# Nanobody variants against the REDY-like protein HapK

The target is the REDY-like protein HapK from Pseudonocardia.

Target sequence: MTYRVFFLNKLRPGVDPADYEAWIRRSDYPIVRSSPGIVSYDVTRIEGTLDEEGTPSVNYLEVIEVTDIDAYRATAKTPEFVKLLAEWGTYVELDEALHGGVIE

Starting nanobody sequence: EVQLLESGGGEVQPGGSLRLSCAASGFSLEDSINSWYRQAPGKQREWVSVIHDEAITEYAESVKGRFTISRDNAKNTLYLQMSSLRAEDTAVYYCARINLWESSERFASWGQGTLVTVKP

Modelled complex:
């Protein structure tokens, strides 16, 4: 069963999106994508609402495909992941974190 | 309600020491990842230190060897012992918590900050 974790994030005031995205490529992707229990990981920059009349409530969507939620939880406690999460906090505020299985 | 309250900031001479405290209520620090961050005027917030359990501590390279993060679970309080302070350590210091088992607002929480000023 394909299982996913989602993070909806807002950029912190004063953070340049280019700096955050550089950190994603340099540190975030290499560490998360090589972690046990992680099948895939992608971060999408949210560019607008589909109706284009409003401002999106978040700026980035992270989608992590995992082997199971317990594997994600175990990986998230490792020292390298813990440090990554602390660095992540300099760039964004979490709006919501969700998880669920894909309906096939 | 989750709350984090920093204290212990103040003015200090170069080479001096301060101990910052972060009192937590509404949750147990023991069950979460706890961090210190700082933000100098006009600069982006930067990570300073993180603790998870008593076995995992990490520091930004700029503070390594000078700052020590610790936690008193009985008092539900996070500490940052700062020594050998330099002018570039001047900033508002924030404590934060990340709880990997809770939703949005409770996943990452921040205090309001305490100002540390190291005189030139």
């Amino acid at each position: 069963m394909t299982y996913r974790v989602f993070f909806l994030n807002k950029l912190r005031p004063g953070v340049d999106p280019a700096d955050y995205e550089a950190w994603i490529r340099r540190s975030d992707y290499p560490i998360v994508r090589s972690s046990p229990g992680i099948v895939s990981y992608d971060v999408t920059r949210i560019e607008g609402t589909l109706d284009e009349e409003g401002t999106p409530s978040v700026n980035y969507l992270e989608v992590i495909e995992v082997t199971d939620i317990d594997a994600y939880r175990a990986t998230a406690k490792t020292p390298e992941f813990v440090k990554l999460l602390a660095e992540w906090g300099t760039y964004v505020e979490l709006d919501e974190a969700l998880h669920g299985g894909v309906i096939e | 309600e989750v709350q984090l309250l920093e204290s212990g900031g103040g003015e200090v001479q170069p080479g001096g020491s301060l101990r910052l405290s972060c009192a937590a209520s509404g949750f147990s620090l023991e069950d979460s990842i706890n961090s210190w961050y700082r933000q100098a005027p006009g600069k982006q917030r930067e990570w300073v230190s993180v603790i998870h359990d008593e076995a995992i501590t990490e520091y930004a390279e700029s503070v390594k060897g000078r700052f020590t993060i610790s936690r008193d679970n009985a008092k539900n309080t996070l500490y940052l012992q700062m020594s050998s302070l330099r002018a570039e350590d001047t900033a508002v210091y924030y404590c934060a918590r990340i709880n990997l088992w809770e939703s949005s607002e409770r996943f990452a929480s921040w205090g309001q900050g305490t100002l540390v000023t190291v005189k030139p």

All structures and binding effects here are computed predictions, not experimental measurements.

## CDR2 and CDR3 along the target's helices

Binder V50 (numbered sequentially along the chain) sits in CDR2, against target V82 and A86. Does V to I at position 50 give better affinity than the starting design, our first baseline?

No, predicted affinity is poorer. I50 keeps V82 but loses A86, and binder Q44 and I98 also lose contacts. The extra carbon may crowd a snug site.

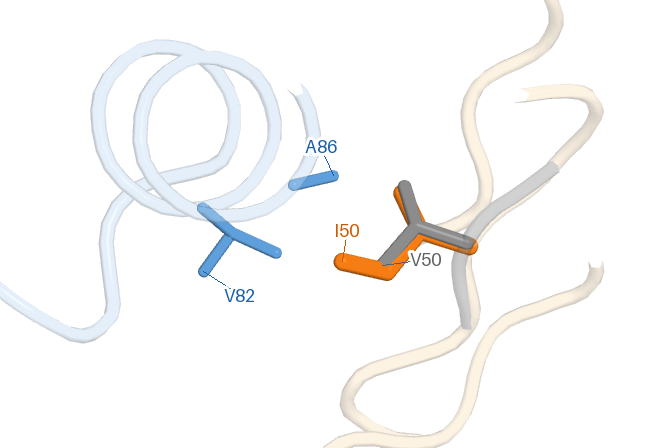
V to I at position 50 beside target V82 and A86, with the old side chain gray, the new one orange and target residues blue. Each close-up shows one of several predicted models, with close polar atoms joined by dashes; the description keeps to bonds found in a majority of the models.

Binder V50 touches target V82 and A86, while L100 in CDR3 touches A76 and L85. Do V to W at position 50 and L to F at position 100 together favour or disfavour binding?

They strongly disfavour predicted binding. The variant has no reliably modelled placement, so its contacts cannot be read. Tryptophan plausibly overfills the site, though either mutation could be responsible.

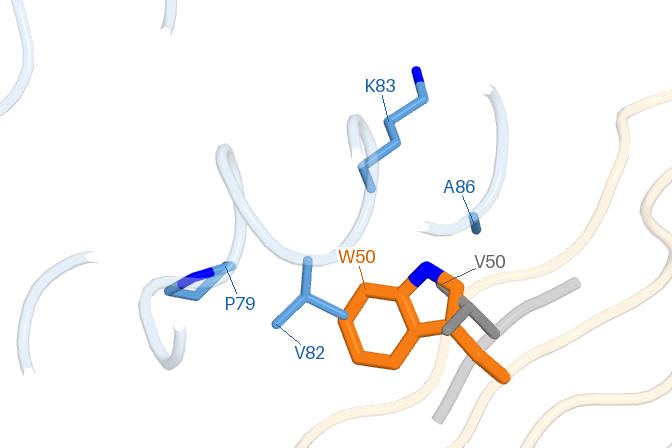
V to W at position 50, with target P79, V82, K83 and A86.

In CDR3, I98 rests on target L85, and S104 on target E96. Say we make I to L at position 98 and S to A at position 104: gain, loss or no real change?

No real change is predicted, and the baseline stays. L98 shifts to target A86, A104 has no lasting contact, and binder W101 and F107 pick up contacts that may offset those lost.

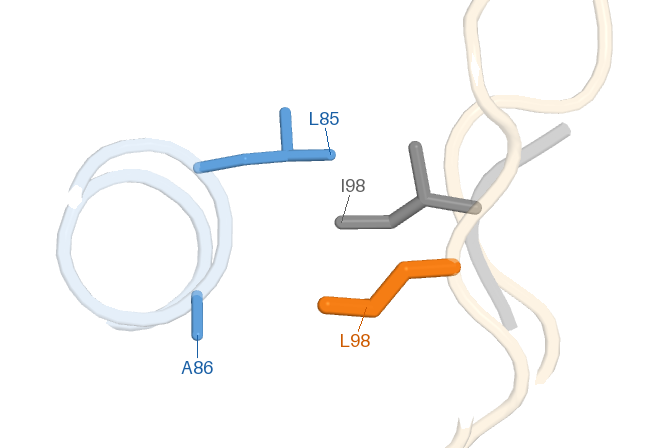
I to L at position 98, near target L85 and A86.

Binder E58 in CDR2 lies against target K83, while A108 in CDR3 has no steady partner. Is combining E to F at position 58 with A to M at position 108 affinity-enhancing, affinity-reducing or affinity-neutral?

Affinity-enhancing in the prediction, and both mutations enter the baseline. F58 covers target P79 as well as K83, and M108 reaches G89. Added nonpolar contact probably helps, but neither mutation can be credited alone.

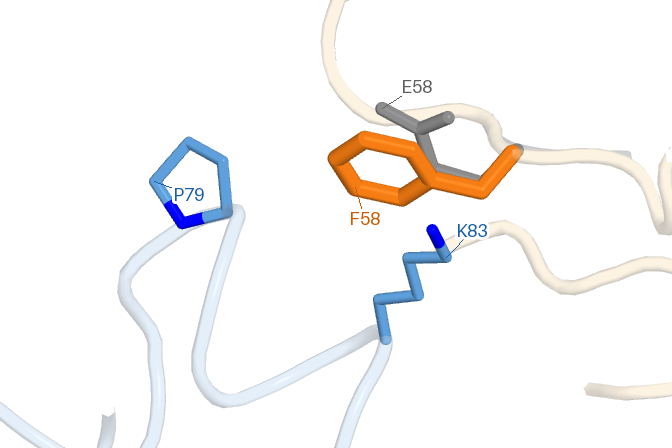
E to F at position 58, beside target P79 and K83.

Binder L100 now touches target A76 and K77. What is the effect of L to N at position 100?

Neutral, as modelled, so leucine stays. N100 retains only A76. Since a polar amide does about as well, hydrophobic burial here seems to matter little.

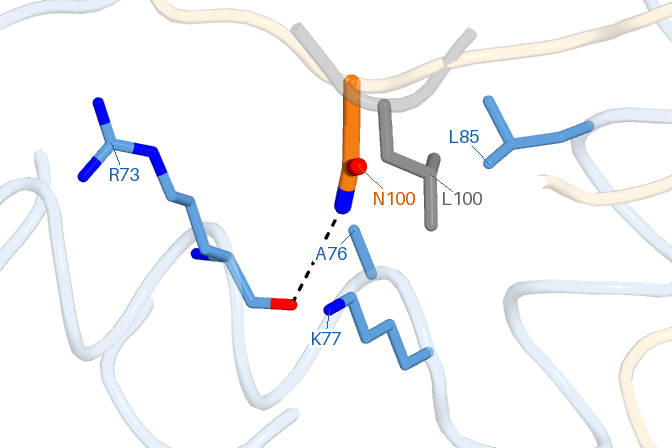
L to N at position 100, among target R73, A76, K77 and L85.

Binder V50 still meets target V82 and A86. Does V to I at position 50 improve affinity on this baseline?

No, computed affinity is again poorer. I50 keeps both partners, but binder H52 loses target V82 and binder L100 loses K77. The larger side chain may nudge its neighbours off the target.

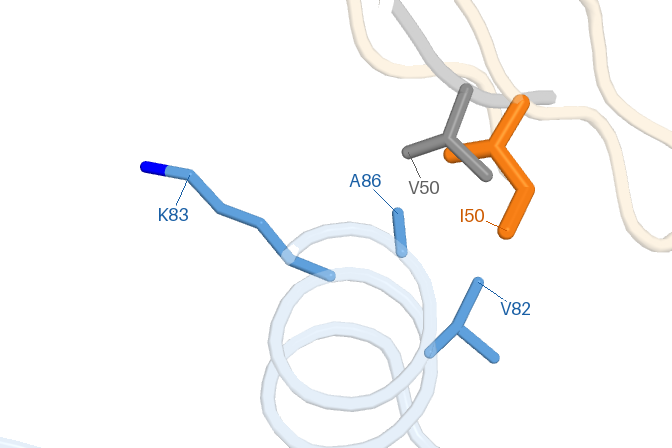
V to I at position 50, with target V82, K83 and A86.

## CDR2 and the middle of CDR3

Binder H52 in CDR2 contacts target V82, and W101 in CDR3 currently lies against V5 and Y72. Do H to L at position 52 and W to F at position 101 favour or disfavour binding?

They do neither in the prediction, and are not kept. L52 touches target K77 and V82, while F101 moves to R73. The large tryptophan ring appears dispensable, although opposing effects could cancel.

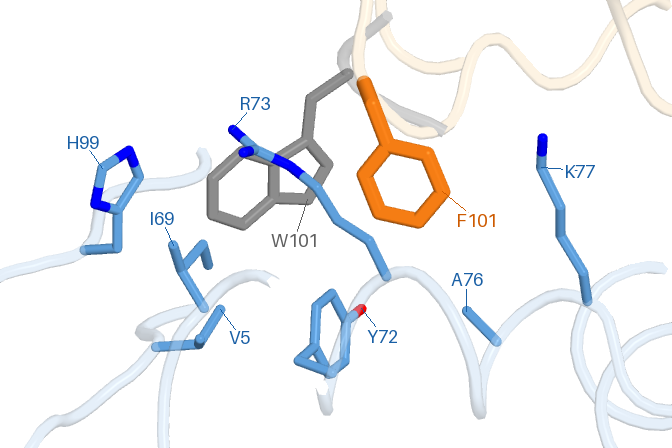
W to F at position 101, with target residues including V5, Y72 and R73.

Binder F58 spans target P79 and K83, and W101 touches V5 and Y72. Suppose we make F to D at position 58 and W to L at position 101: gain, loss or no real change?

No real change in modelled binding, so the baseline holds. D58 keeps only K83. L101 meets target F7 and L94, and its backbone hydrogen-bonds to R73, perhaps compensating for contacts lost at position 58 and elsewhere.

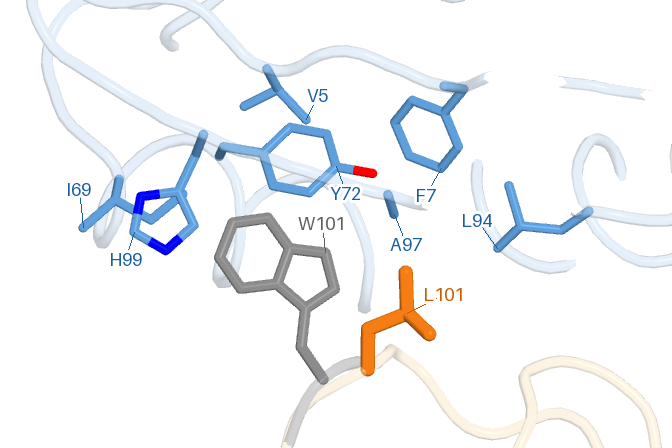
W to L at position 101, with target residues including V5, F7, Y72 and L94.

Binder H52 leans on target V82. Is H to I at position 52 affinity-enhancing, affinity-reducing or affinity-neutral?

Affinity-reducing, as computed. I52 keeps V82 and adds P79, while binder R45 loses target R12. These contacts do not clearly explain the result, though isoleucine's branching near the backbone may fit poorly.

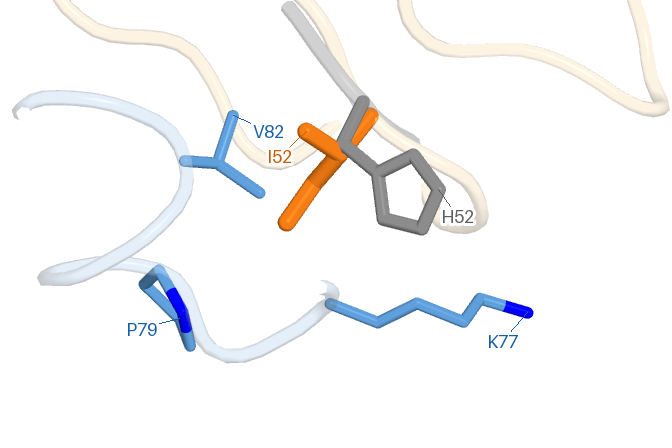
H to I at position 52, near target K77, P79 and V82.

Binder E102 in CDR3 forms a salt bridge with target K77. What, is the effect of E to D at position 102?

Neutral by prediction, and glutamate stays. The shorter D102 has no stable target contact, while binder F107 gains target L85. The bridge probably contributes little, as is common for charge pairs exposed to water.

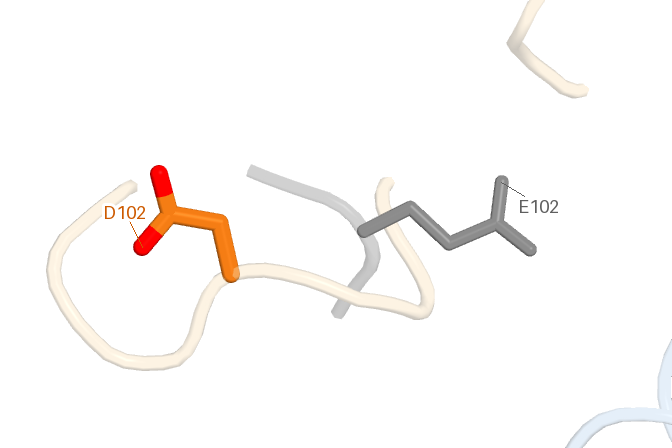
E to D at position 102, with the old binder laid onto the new pose and no target residue close enough to draw.

## The surface from target P79 to A86

Binder I56 in CDR2 sits against target P79 and V82. Does I to K at position 56 give better affinity than the baseline?

No, poorer affinity is predicted. K56 holds P79 but loses V82, and binder Y37 and M108 lose target G89, although binder H52 gains a hydrogen bond to the K77 backbone. A flexible, charged chain likely suits this nonpolar patch less well than compact isoleucine.

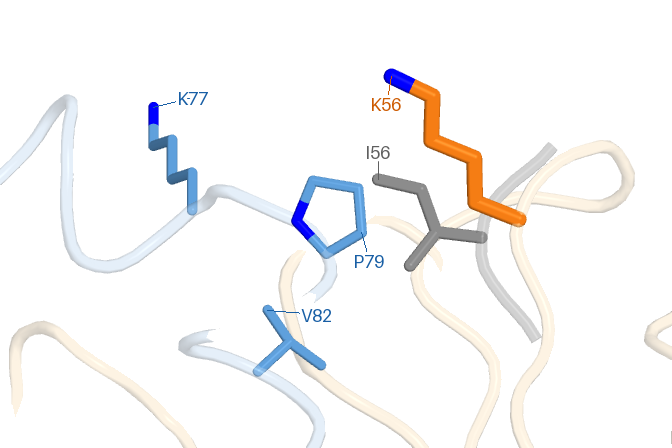
I to K at position 56, beside target K77, P79 and V82.

Binder I56 and F58 share target P79 and also touch V82 and K83, respectively. Do I to M at position 56 and F to W at position 58 favour or disfavour binding?

They disfavour it in the model. M56 retains only P79, while W58 trades K83 for V82. Both remain hydrophobic, which suggests that shape matters here too.

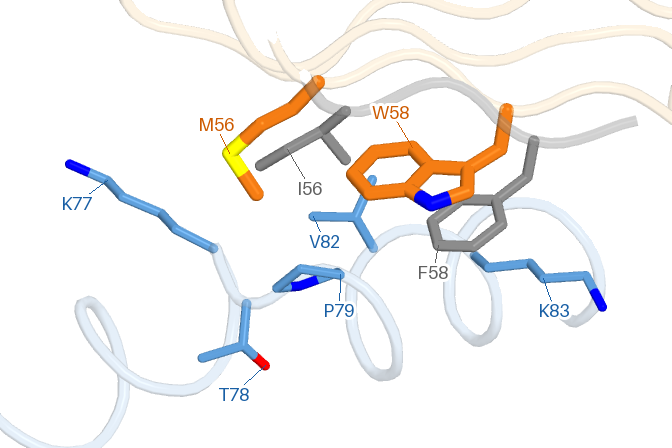
I to M at position 56 and F to W at position 58, with target residues including P79, V82 and K83.

Binder I98 touches target L85, whereas R106 in CDR3 has no persistent contact. Say we introduce I to L at position 98 and R to S at position 106: gain, loss or no real change?

A predicted loss. L98 again moves to target A86, S106 finds no steady partner, and binder Y37, L100 and F107 lose contacts. Since L98 is tolerated in an earlier pairing, R106 may help shape the loop, but no variant isolates it.

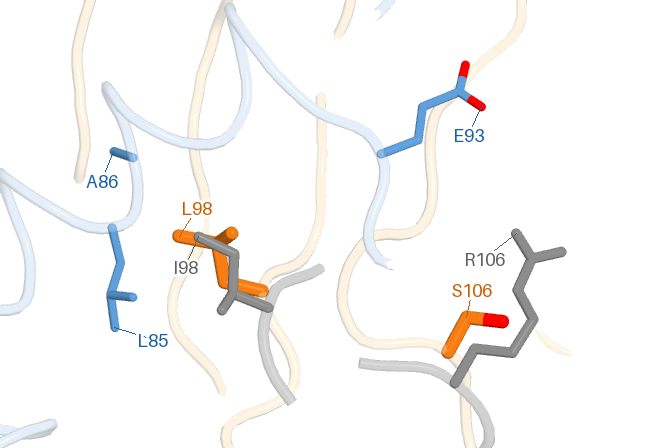
I to L at position 98 and R to S at position 106, with target L85, A86 and E93.

Binder F58 rests across target P79 and K83. Would you class F to H at position 58 as affinity-enhancing, affinity-reducing or affinity-neutral?

Affinity-neutral, as predicted by the model, so phenylalanine remains. H58 touches K83 and hydrogen-bonds to the P79 backbone. That polar interaction may make up for the reduced nonpolar contact.

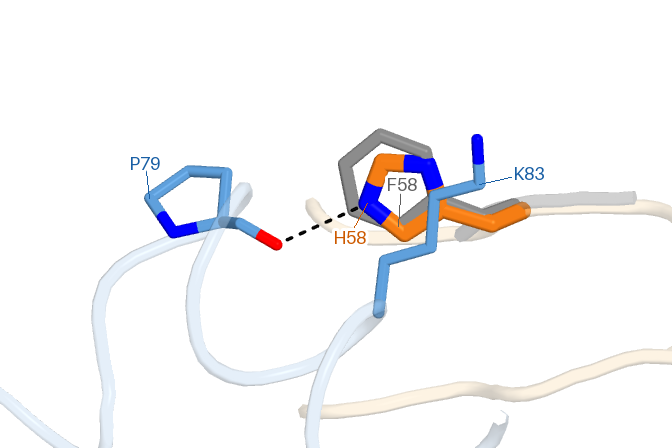
F to H at position 58, beside target P79 and K83.

## The CDRs around target K77 and V82

Binder I33 in CDR1 contacts target V82. How does I to Q at position 33 affect binding?

Positively, in the prediction, and Q33 joins the baseline. It still touches V82 and now hydrogen-bonds to its backbone, which isoleucine's side chain cannot do. This likely explains the gain. Elsewhere, binder F107 gains target A97 and binder M108 loses G89.

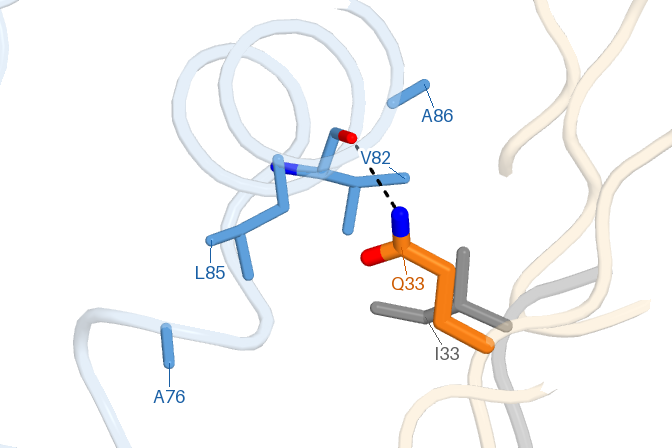
I to Q at position 33, among target A76, V82, L85 and A86.

Binder F58 still covers target P79 and K83. Does F to W at position 58, on its own, give better affinity?

No, predicted affinity is far poorer. W58 keeps both partners and adds V82, but binder I56 loses V82 and framework Q44 lets go of target G14. The larger ring may displace its neighbour and tilt the nanobody.

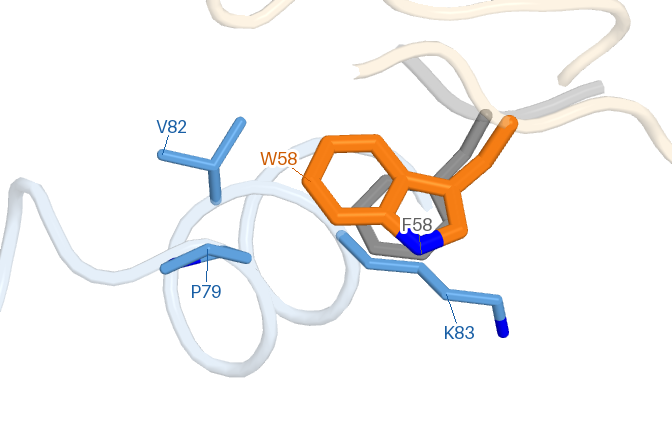
F to W at position 58, with target P79, V82 and K83.

Binder I56 bridges target P79 and V82. Does I to W at position 56 favour or disfavour binding?

It strongly disfavours modelled binding. W56 lies on target T78 and P79, leaving V82, and binder Q44 loses its hydrogen bond to target G14. Tryptophan seems too bulky to sit where isoleucine does.

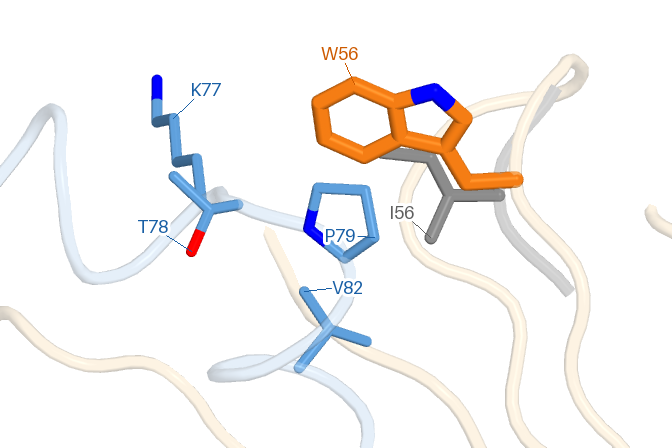
I to W at position 56, near target K77, T78, P79 and V82.

In this baseline, binder H52 touches target K77 and V82, and W101 touches R73. Say we make H to E at position 52 and W to Y at position 101: gain, loss or no real change?

A predicted gain, and both are kept. E52 preserves histidine's contacts, while Y101 lies against target K77 and hydrogen-bonds to it. Binder Q33 moves its hydrogen bond from the backbone of V82 to that of A76. An acid and a hydroxyl plausibly suit the positive lysine, though their contributions cannot be separated.

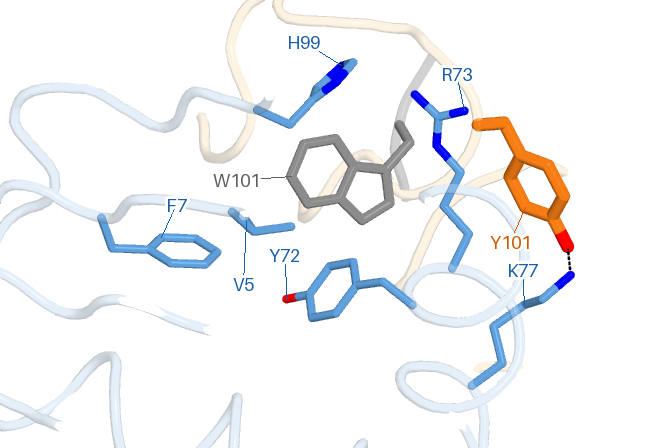
W to Y at position 101, with target residues including Y72, R73 and K77.

## The whole interface

The best design carries I to Q at position 33, H to E at position 52, E to F at position 58, W to Y at position 101 and A to M at position 108. Its predicted binding is far better than the starting design's.

Final sequence: EVQLLESGGGEVQPGGSLRLSCAASGFSLEDSQNSWYRQAPGKQREWVSVIEDEAITFYAESVKGRFTISRDNAKNTLYLQMSSLRAEDTAVYYCARINLYESSERFMSWGQGTLVTVKP

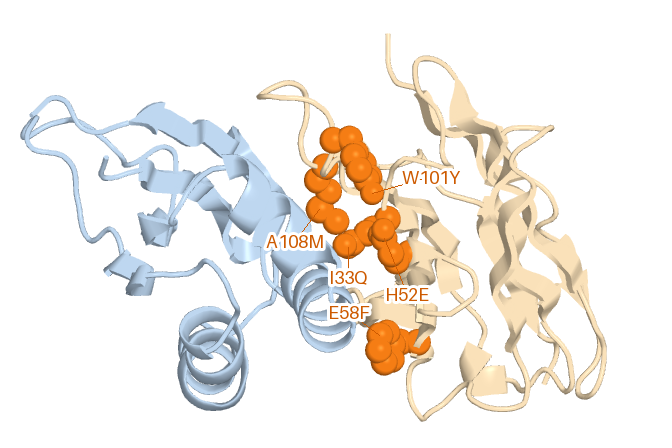
The final complex, with the target pale blue, the binder pale orange and side chains that differ from the start as orange spheres.

The predictions favour a binder that fits closely over the target's helical surface from P79 to T90. Binder framework residues Y37 and W47 lie along it, with Y37 hydrogen-bonding to the A86 backbone, and binder I98 touches L85. Binder F107 nestles among target F7, W88, L94 and A97, while binder Q44 meets G14 and binder W110 meets R12. Of these binder positions only 98 is varied, so the case for the others rests on modelled contacts.

Around target P79, V82 and A86, the predictions favour compact hydrophobic side chains, valine at binder position 50 and isoleucine at 56. A single ring serves at 58, where histidine does about as well as phenylalanine. Toward target A76 and K77 they favour polar partners: glutamine at 33 to reach the target backbone, and glutamate at 52 paired with tyrosine at 101. Positions 100 and 102 appear more forgiving.

The clearest thing to avoid is extra bulk in CDR2, especially tryptophan at 56 or 58, and even isoleucine at 50. Lysine at 56, isoleucine at 52, and leucine at 98 combined with serine at 106 also weaken predicted binding.